Reshaping a minibinder against a bacterial globin

A lone tryptophan sits among the phenylalanines and leucines of the largely helical site on this target, a globin from Bacteroidota. The structures and binding effects described here all came from computation, and none was measured.

Target sequence: MSETSFYEILGEERLTLLLDKFYDKVFASSIIGPLFSRAPKEEIKHKQHLFLTQFLGGPALYTQTIGNPKMKQRHFPHKITNEAKDEWLRCMKEAIQELDWDDRNKFNLYSCFPKLAQHMVNS

Starting binder, 65 residues: QEFSDEELARLAREAASNPHVRKAQRNLDSIFREMFGEDSRRSRRSRRSRRRFRRWLALLLILLL

The two are predicted to dock like this:
Amino acid sequence: MSETSFYEILGEERLTLLLDKFYDKVFASSIIGPLFSRAPKEEIKHKQHLFLTQFLGGPALYTQTIGNPKMKQRHFPHKITNEAKDEWLRCMKEAIQELDWDDRNKFNLYSCFPKLAQHMVNS
Amino acid sequence: QEFSDEELARLAREAASNPHVRKAQRNLDSIFREMFGEDSRRSRRSRRSRRRFRRWLALLLILLL
């Protein structure tokens, strides 16, 4: 079992740049941008930085910090469409492509997202 | 399309065996369980379906909220 996580390979500086690029595209999108209108951009990016850190094998700061009773109340968004999922993935793909990083690492990072979404898209 | 159908199939197979991708999926399951799993167990039969739905739902909820 390797002790080097993909979070360590990505690095905090590159993760921050990725999220800047990603959220610029998200907020410009007429499809998914409105879904983020309830919170300040910097707060959303901070939450996502914690989530991706933990998702990719870094410190479990997301669940320690955002572990909020509201999530346990199961308030689900009512309108998460296949169109929104596709647009989210497009924004992430484009942001990853814009990184100054080798193509193998870009592919490995992007592969973490579409495989999960791809299996759930066909409803 | 940037990749041919054959290249996409090869890339999908590489991703499925990629240890970073597999560990990310396990991390997502752990995050989802901690955030949404209040009951210990439901039904064994529906566990696989619910894991896939929960992973997508957690991703969208976390990334949209």
């Amino acid at each position: 079992m390797s002790e080097t996580s993909f979070y360590e390979i990505l690095g905090e500086e590159r993760l921050t740049l990725l999220l800047d690029k990603f959220y610029d595209k998200v907020f410009a999108s007429s499809i998914i941008g409105p879904l983020f209108s309830r919170a300040p951009k910097e707060e959303i990016k901070h939450k996502q930085h914690l989530f991706l850190t933990q998702f990719l094998g870094g410190p479990a700061l997301y669940t320690q910090t955002i572990g909020n009773p509201k999530m346990k109340q199961r308030h689900f968004p009512h309108k998460i469409t296949n169109e929104a999922k596709d647009e989210w993935l497009r924004c992430m793909k484009e942001a990853i492509q814009e990184l100054d990083w080798d193509d193998r690492n870009k592919f490995n990072l992007y592969s973490c997202f579409p495989k999960l979404a791809q299996h759930m898209v066909n409803s | 399309q940037e990749f041919s159908d054959e290249e996409l199939a090869r890339l999908a197979r590489e991703a499925a065996s990629n240890p970073h991708v597999r560990k990310a999926q396990r991390n997502l399951d752990s995050i989802f369980r901690e955030m949404f799993g209040e009951d210990s167990r439901r039904s064994r039969r529906s566990r696989r379906s619910r894991r896939r739905f929960r992973r997508w739902l957690a991703l969208l909820l976390i990334l949209l909220l």

The binder began with helix 2 against target F51, F55 and C112, and its leucine-rich C-terminal end near target F36, I80 and W88. Each design added mutations to the parent, the best sequence so far. Because mutations came in groups, their individual effects could only be inferred.

Design 1 combined A16E, W56E, I62L and L65Q. Binder I62 had packed on target F51 and Y62 and made a backbone hydrogen bond to Q48. Binder W56 had touched target K85, L65 had grazed I44 and K47, and A16 had no steady partner. Predicted binding was improved, and this became the parent. The binder shifted, placing L62 on target F36 and I80, while Q65 hydrogen-bonded through its backbone to target R74. E16 and E56 made little or no contact. The gain may have come from reseating the C-terminal end as a whole.

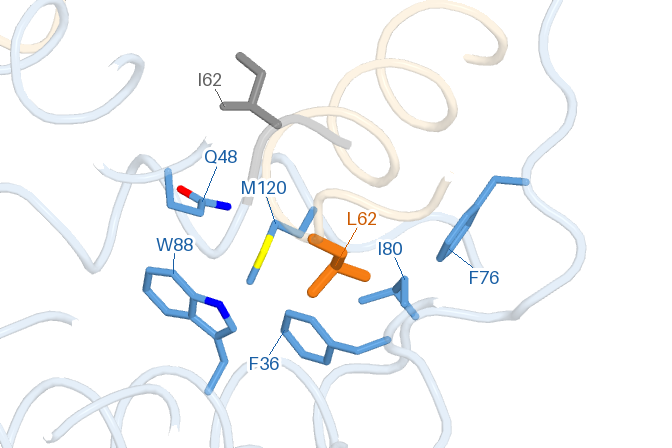
I62L near target F36, I80 and W88, with the old binder laid onto the new pose, the old side chain gray, the new one orange and target residues blue. The close-ups each come from a single predicted structure, whose polar contacts are dashed; the description keeps to bonds found in a majority of the models.

Design 2 carried L11N, R55K, L57Y and L60P. The leucines had rested on the target at F107 (L11), H119 (L57), and F51 and Y62 (L60), while R55 had brushed F76 and N122. Predicted binding was essentially unchanged, so the parent stayed. In a shifted pose, Y57 met target H75 and P60 met F76 and M120, but N11 and K55 made only glancing contact. One set of hydrophobic contacts seemed to have been traded for another.

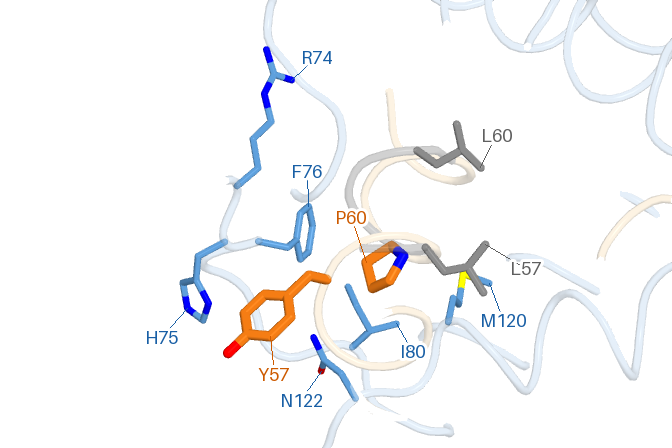
L60P and L57Y near target H75, F76 and M120, with the old binder laid onto the new pose.

Design 3 introduced K23R, L59I, L60H and L64P. Binder L59 and L64 had both touched target F76, L60 had lain on F51 and Y62, and K23 had been free. The set was predicted to strengthen binding and was carried forward. The pose moved again. P64 packed on target F36, I44 and Q48 and formed a backbone-to-backbone hydrogen bond with S37. I59 reached target F76, I80 and M120, H60 touched P69, and R23 formed a salt bridge with E3. Proline restricts the backbone, which may have held the tail in a shape suited to this surface.

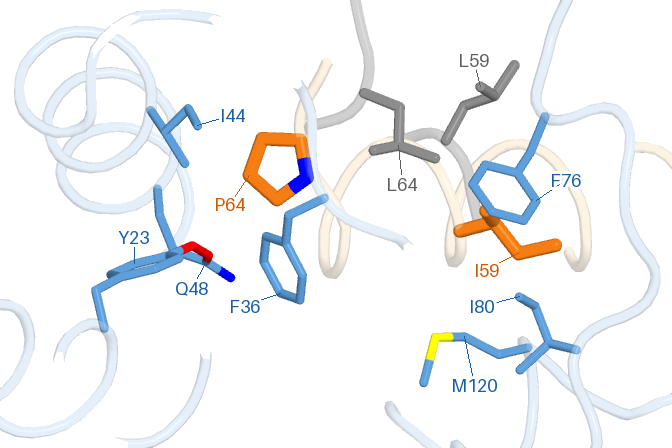
L64P and L59I with target F36, I44, Q48, F76, I80 and M120.

Design 4 paired A58L with L63I. Binder A58 had sat against target H119 and M120, and L63 against L35, F36, I80 and M120. Computed binding went down, and the pair was dropped. L58 touched target L116 and H119 but not M120, and I63 lost I80. Binder Q25 and R51 also lost hydrogen bonds to the target backbone. Extra bulk or altered branching probably disturbed a close fit.

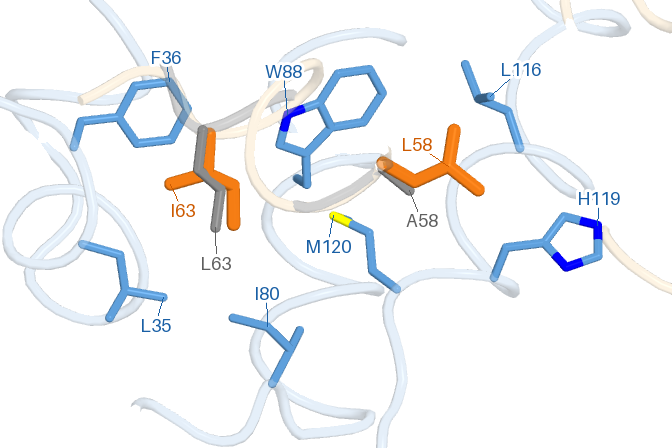
L63I and A58L with target L35, F36, I80, L116, H119 and M120.

Design 5 made E14I and L61I. Binder E14 had touched target F107, and L61 had packed on F51 and Y62, its backbone bonded to Q48. The modelled interaction stayed about as strong, and the parent was kept. I61 preserved the leucine's contacts, while I14 had none that lasted. The glutamate's contact with target F107 therefore appeared dispensable.

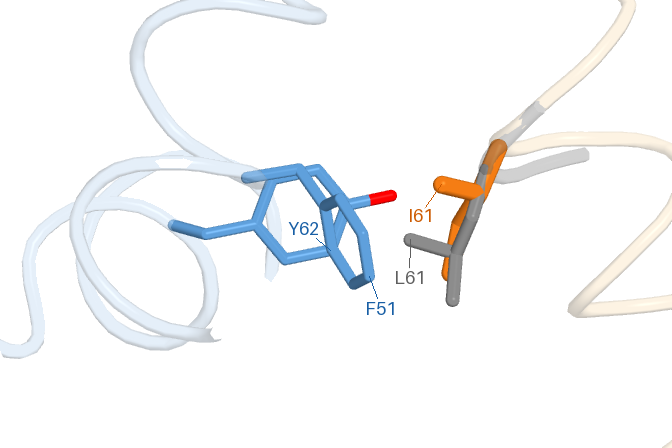
L61I beside target F51 and Y62.

Design 6 brought together E34L, M35I, L57K and Q65Y. Binder E34 had touched target T63, M35 had lain on Y62 and G67, Q65 had hydrogen-bonded to the backbone of L35, and L57 had no stable contact. This was a poorer predicted binder and was set aside. L34 and I35 kept their target partners, K57 bonded to the backbone of K72 and R74, and Y65 packed on R38 and A39. The glutamine's hydrogen bond was gone, however, as were those from binder Q25 and R51. The new contacts apparently did not make up for these losses.

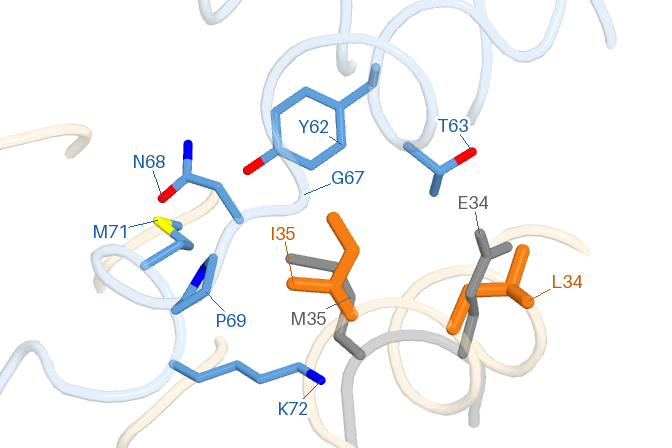
M35I and E34L with target Y62, T63 and G67.

Design 7 changed helix 2 with V21D, A24P and Q25F. All three original residues had met target C112, with V21 also on S111, A24 on F55 and Q25 on K115. Predicted binding was greatly reduced, leaving the parent in place. The binder shifted, D21 found no partner, and F25 packed on target F55 and C112 without glutamine's hydrogen bond. P24 lay on target F6, N108 and C112. Proline lacks the amide hydrogen a helix needs, and aspartate is costly to bury, so either could have unseated this face.

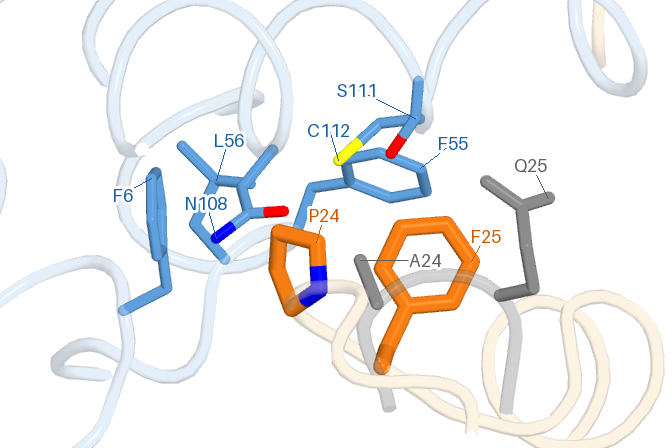
A24P and Q25F near target F6, F55, N108 and C112, with the old binder laid onto the new pose.

Design 8 contained E7H, A24V, R54L and L57F. Only A24 had been well engaged, on target F55 and C112, while R54 had skimmed H119. The modelled interaction got much weaker, and the design was discarded. V24 added target L56, L54 packed on H119, F57 found M71, and H7 remained free. Yet binder V21 lost target S111 and Q25 lost K115. Even valine may have been large enough to wedge helix 2 away from the surface.

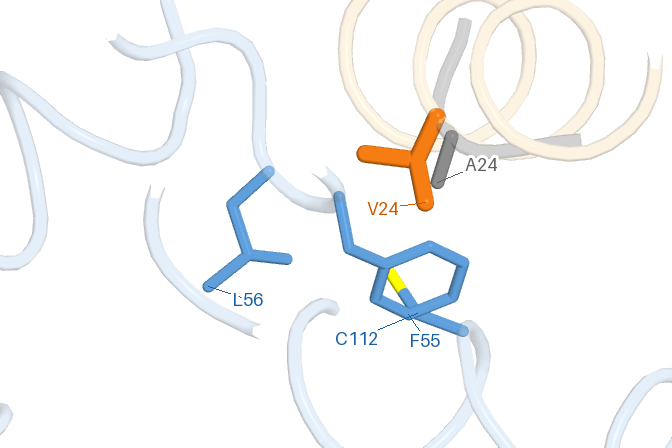
A24V against target F55, L56 and C112.

Design 9 tested L28A, L62I and P64G. Binder L28 had packed on target F51, F55 and L116. L62 now lay on target W88, L116, A117 and M120, with a backbone hydrogen bond to W88, and P64 lay on F36, I44 and Q48. These mutations were predicted to weaken binding and were not kept. A28 retained only target F55, I62 lost A117 and the bond to W88, and G64 hardly reached the target. Reduced hydrophobic packing and a more flexible tail were plausible causes.

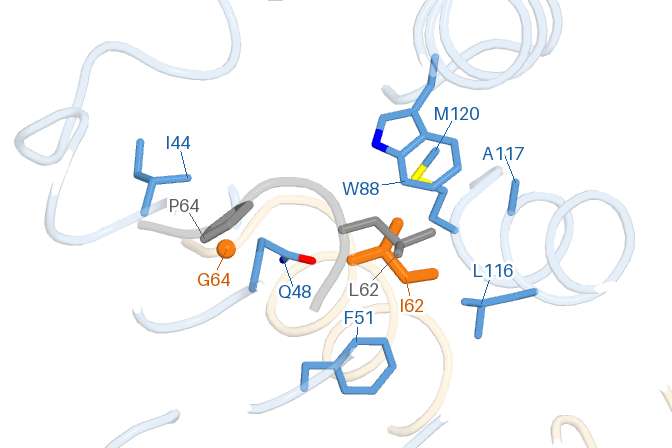
L62I and P64G with target I44, Q48, W88, L116, A117 and M120.

Design 10 joined R50Y to L61A. Binder R50 had no regular partner, whereas L61 had touched target Q48, F51 and Y62. Computed binding went up, making this the new parent. Y50 stayed clear of the target. A61 kept target F51 and the backbone bond to Q48 but released Y62, which binder I31 now touched, while binder L62 gained target F51. A smaller side chain may have let its neighbours settle closer, although an indirect effect of Y50 could not be excluded.

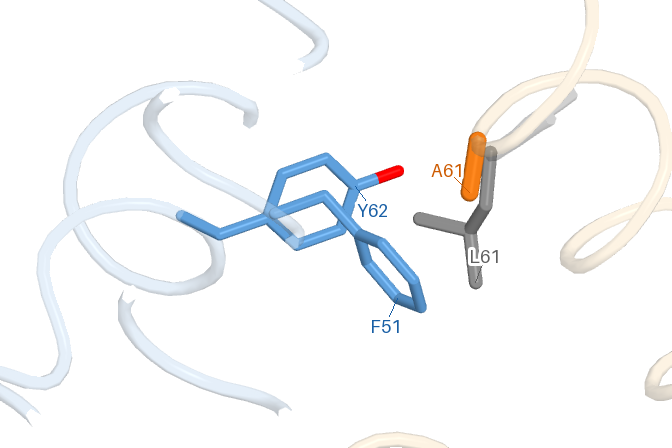
L61A beside target F51 and Y62.

Design 11 combined A24E, F32K, M35D and A61M. Binder A24 had touched target F55 and C112, F32 had touched H119, M35 had spanned Y62, T63 and G67, and A61 had met Q48 and F51. Predicted binding fell sharply, and the parent stood. No reliable binding arrangement emerged, so new contacts could not be read. Putting charges on a packing face while enlarging both alanines probably spoiled the fit.

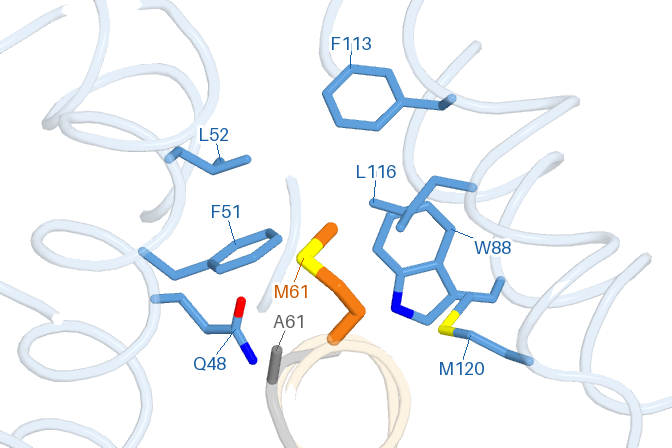
A61M with target Q48, F51 and W88.

Design 12 carried L11Q, H20F, M35N and R54Y. On the target, L11 had covered F107, Y110 and S111, H20 had met F6 and N108, M35 had covered Y62, T63 and G67, and R54 had grazed H119. The result was a poorer predicted binder and went no further. F20 added target I9 and Y54 packed on H119, but Q11 disengaged and N35 moved to N68 and M71. Asparagine may have been too short and polar to replace methionine. The lost contact at position 11 was a less convincing explanation, since L11N had been tolerated in design 2.

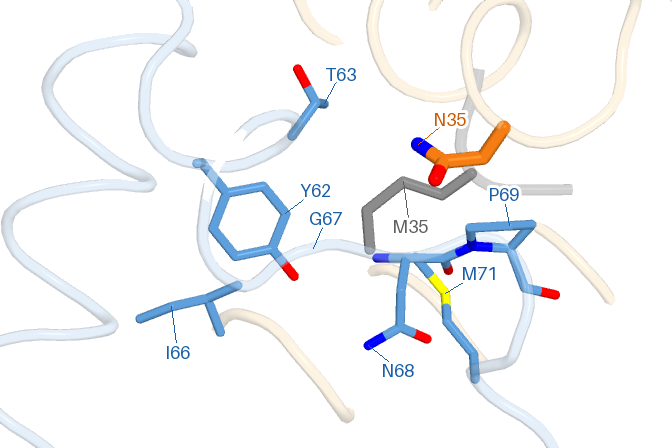
M35N among target Y62, T63, G67, N68 and M71.

Design 13 made E2Y, L11I, E14D and L28M. Binder L11 and E14 had shared target F107, L28 had packed on F51, F55 and L116, and E2 had been unengaged. Predicted binding was about the same, so the parent remained. M28 exchanged target F51 for H119, I11 held Y110 and S111, D14 kept F107, and Y2 touched nothing steadily. Methionine seemed to supply enough hydrophobic bulk to stand in for leucine.

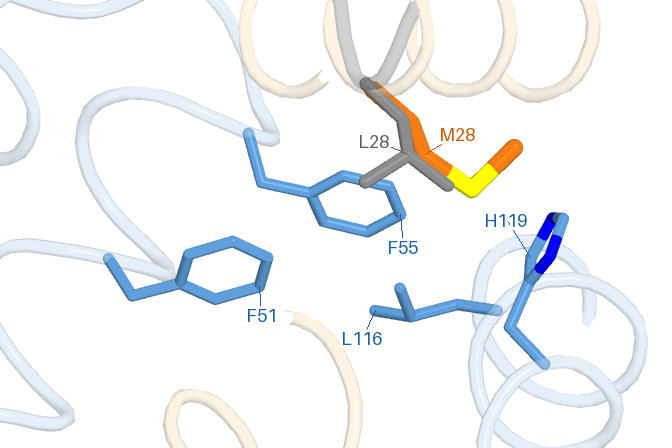
L28M with target F51, F55, L116 and H119.

Design 14 introduced Q1F, N18G, F53L and R54M. Binder Q1 had made a backbone hydrogen bond to target Q97, N18 had bonded to N108, F53 had rested on R74, and R54 had lightly met H119. Computed binding went down, and the set was dropped. F1 packed on target Q97, D103 and K106, and M54 on H119, but G18 and L53 lost contact. Binder A61 also lost its bond to target Q48. The missing hydrogen bonds may have outweighed the added packing.

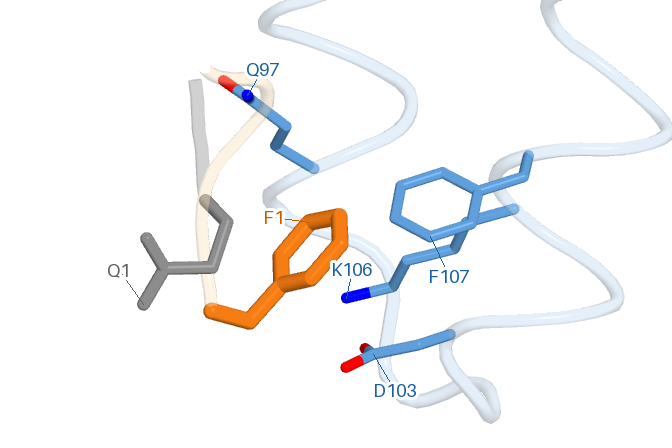
Q1F near target Q97, D103 and K106.

Design 15 consisted of N18E, D39E and F53L. Binder N18 had hydrogen-bonded to target N108, F53 had touched R74, and D39 had no lasting contact. The modelled interaction got stronger, and this became the parent. E18 both bonded to and packed on target N108, while E39 and L53 made no steady contact. Binder Q25 and R51 regained their bonds to the backbone of target C112 and S123. Glutamate's longer reach may have helped. F53L appeared here and in design 14, pointing to other mutations as the source of the difference.

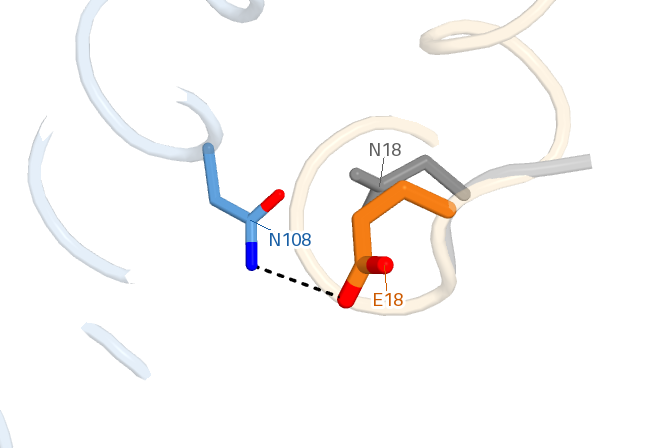
N18E beside target N108.

Design 16 tested E34L, A61M, L62R and L63Q. Binder E34 had touched target T63, and A61 had met Q48 and F51. L62 had nestled against target W88, L116, A117 and M120, and L63 against I32, F36, I80 and M120. The group was predicted to weaken binding greatly and was rejected. The binder took a different pose, with L34 still on target T63, M61 on Q97, and R62 and Q63 without partners. The hydrophobic pocket probably could not accommodate charged and polar replacements for the leucines.

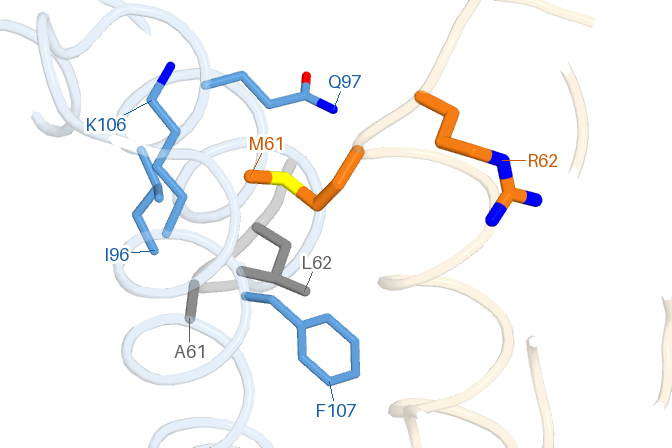
L62R and A61M with target I96, Q97, K106 and F107, with the old binder laid onto the new pose.

Design 15 was the best overall, a far better predicted binder than the start, with a confidently modelled interface. It accumulated the mutations of designs 1, 3, 10 and 15.

Final binder: QEFSDEELARLAREAESEPHVRRAQRNLDSIFREMFGEESRRSRRSRRSYRRLRRELAIHALLPQ

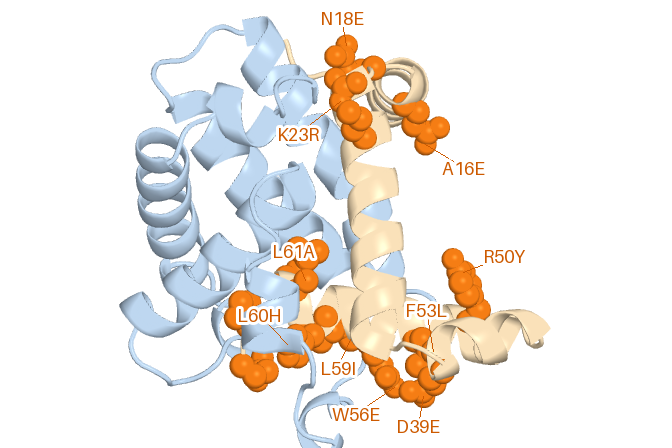
The final complex, with the target pale blue, the binder pale orange and side chains that differ from the start as orange spheres.

The predictions favored a hydrophobic C-terminal anchor: binder L62 against target W88, L116 and M120, with I59 and L63 around target I80. They also favored proline at binder position 64, beside target F36 and S37, and alanine at 61, by target Q48 and F51. On helix 2, they favored alanine at 24 against target F55 and C112, leucine or methionine at 28, and methionine at 35 over target Y62. Around this core, the preferred polar contacts were binder E18 with target N108, R23 with target E3, and Q25 with the backbone of target C112.

The changes to avoid, judging from these grouped predictions, were anything larger than alanine at binder position 24, methionine at 61, polar replacements at 35, 62 and 63, and shrinking 28 or 64. Added hydrophobic contacts at the edges seemed a poor exchange for a close fit in the core.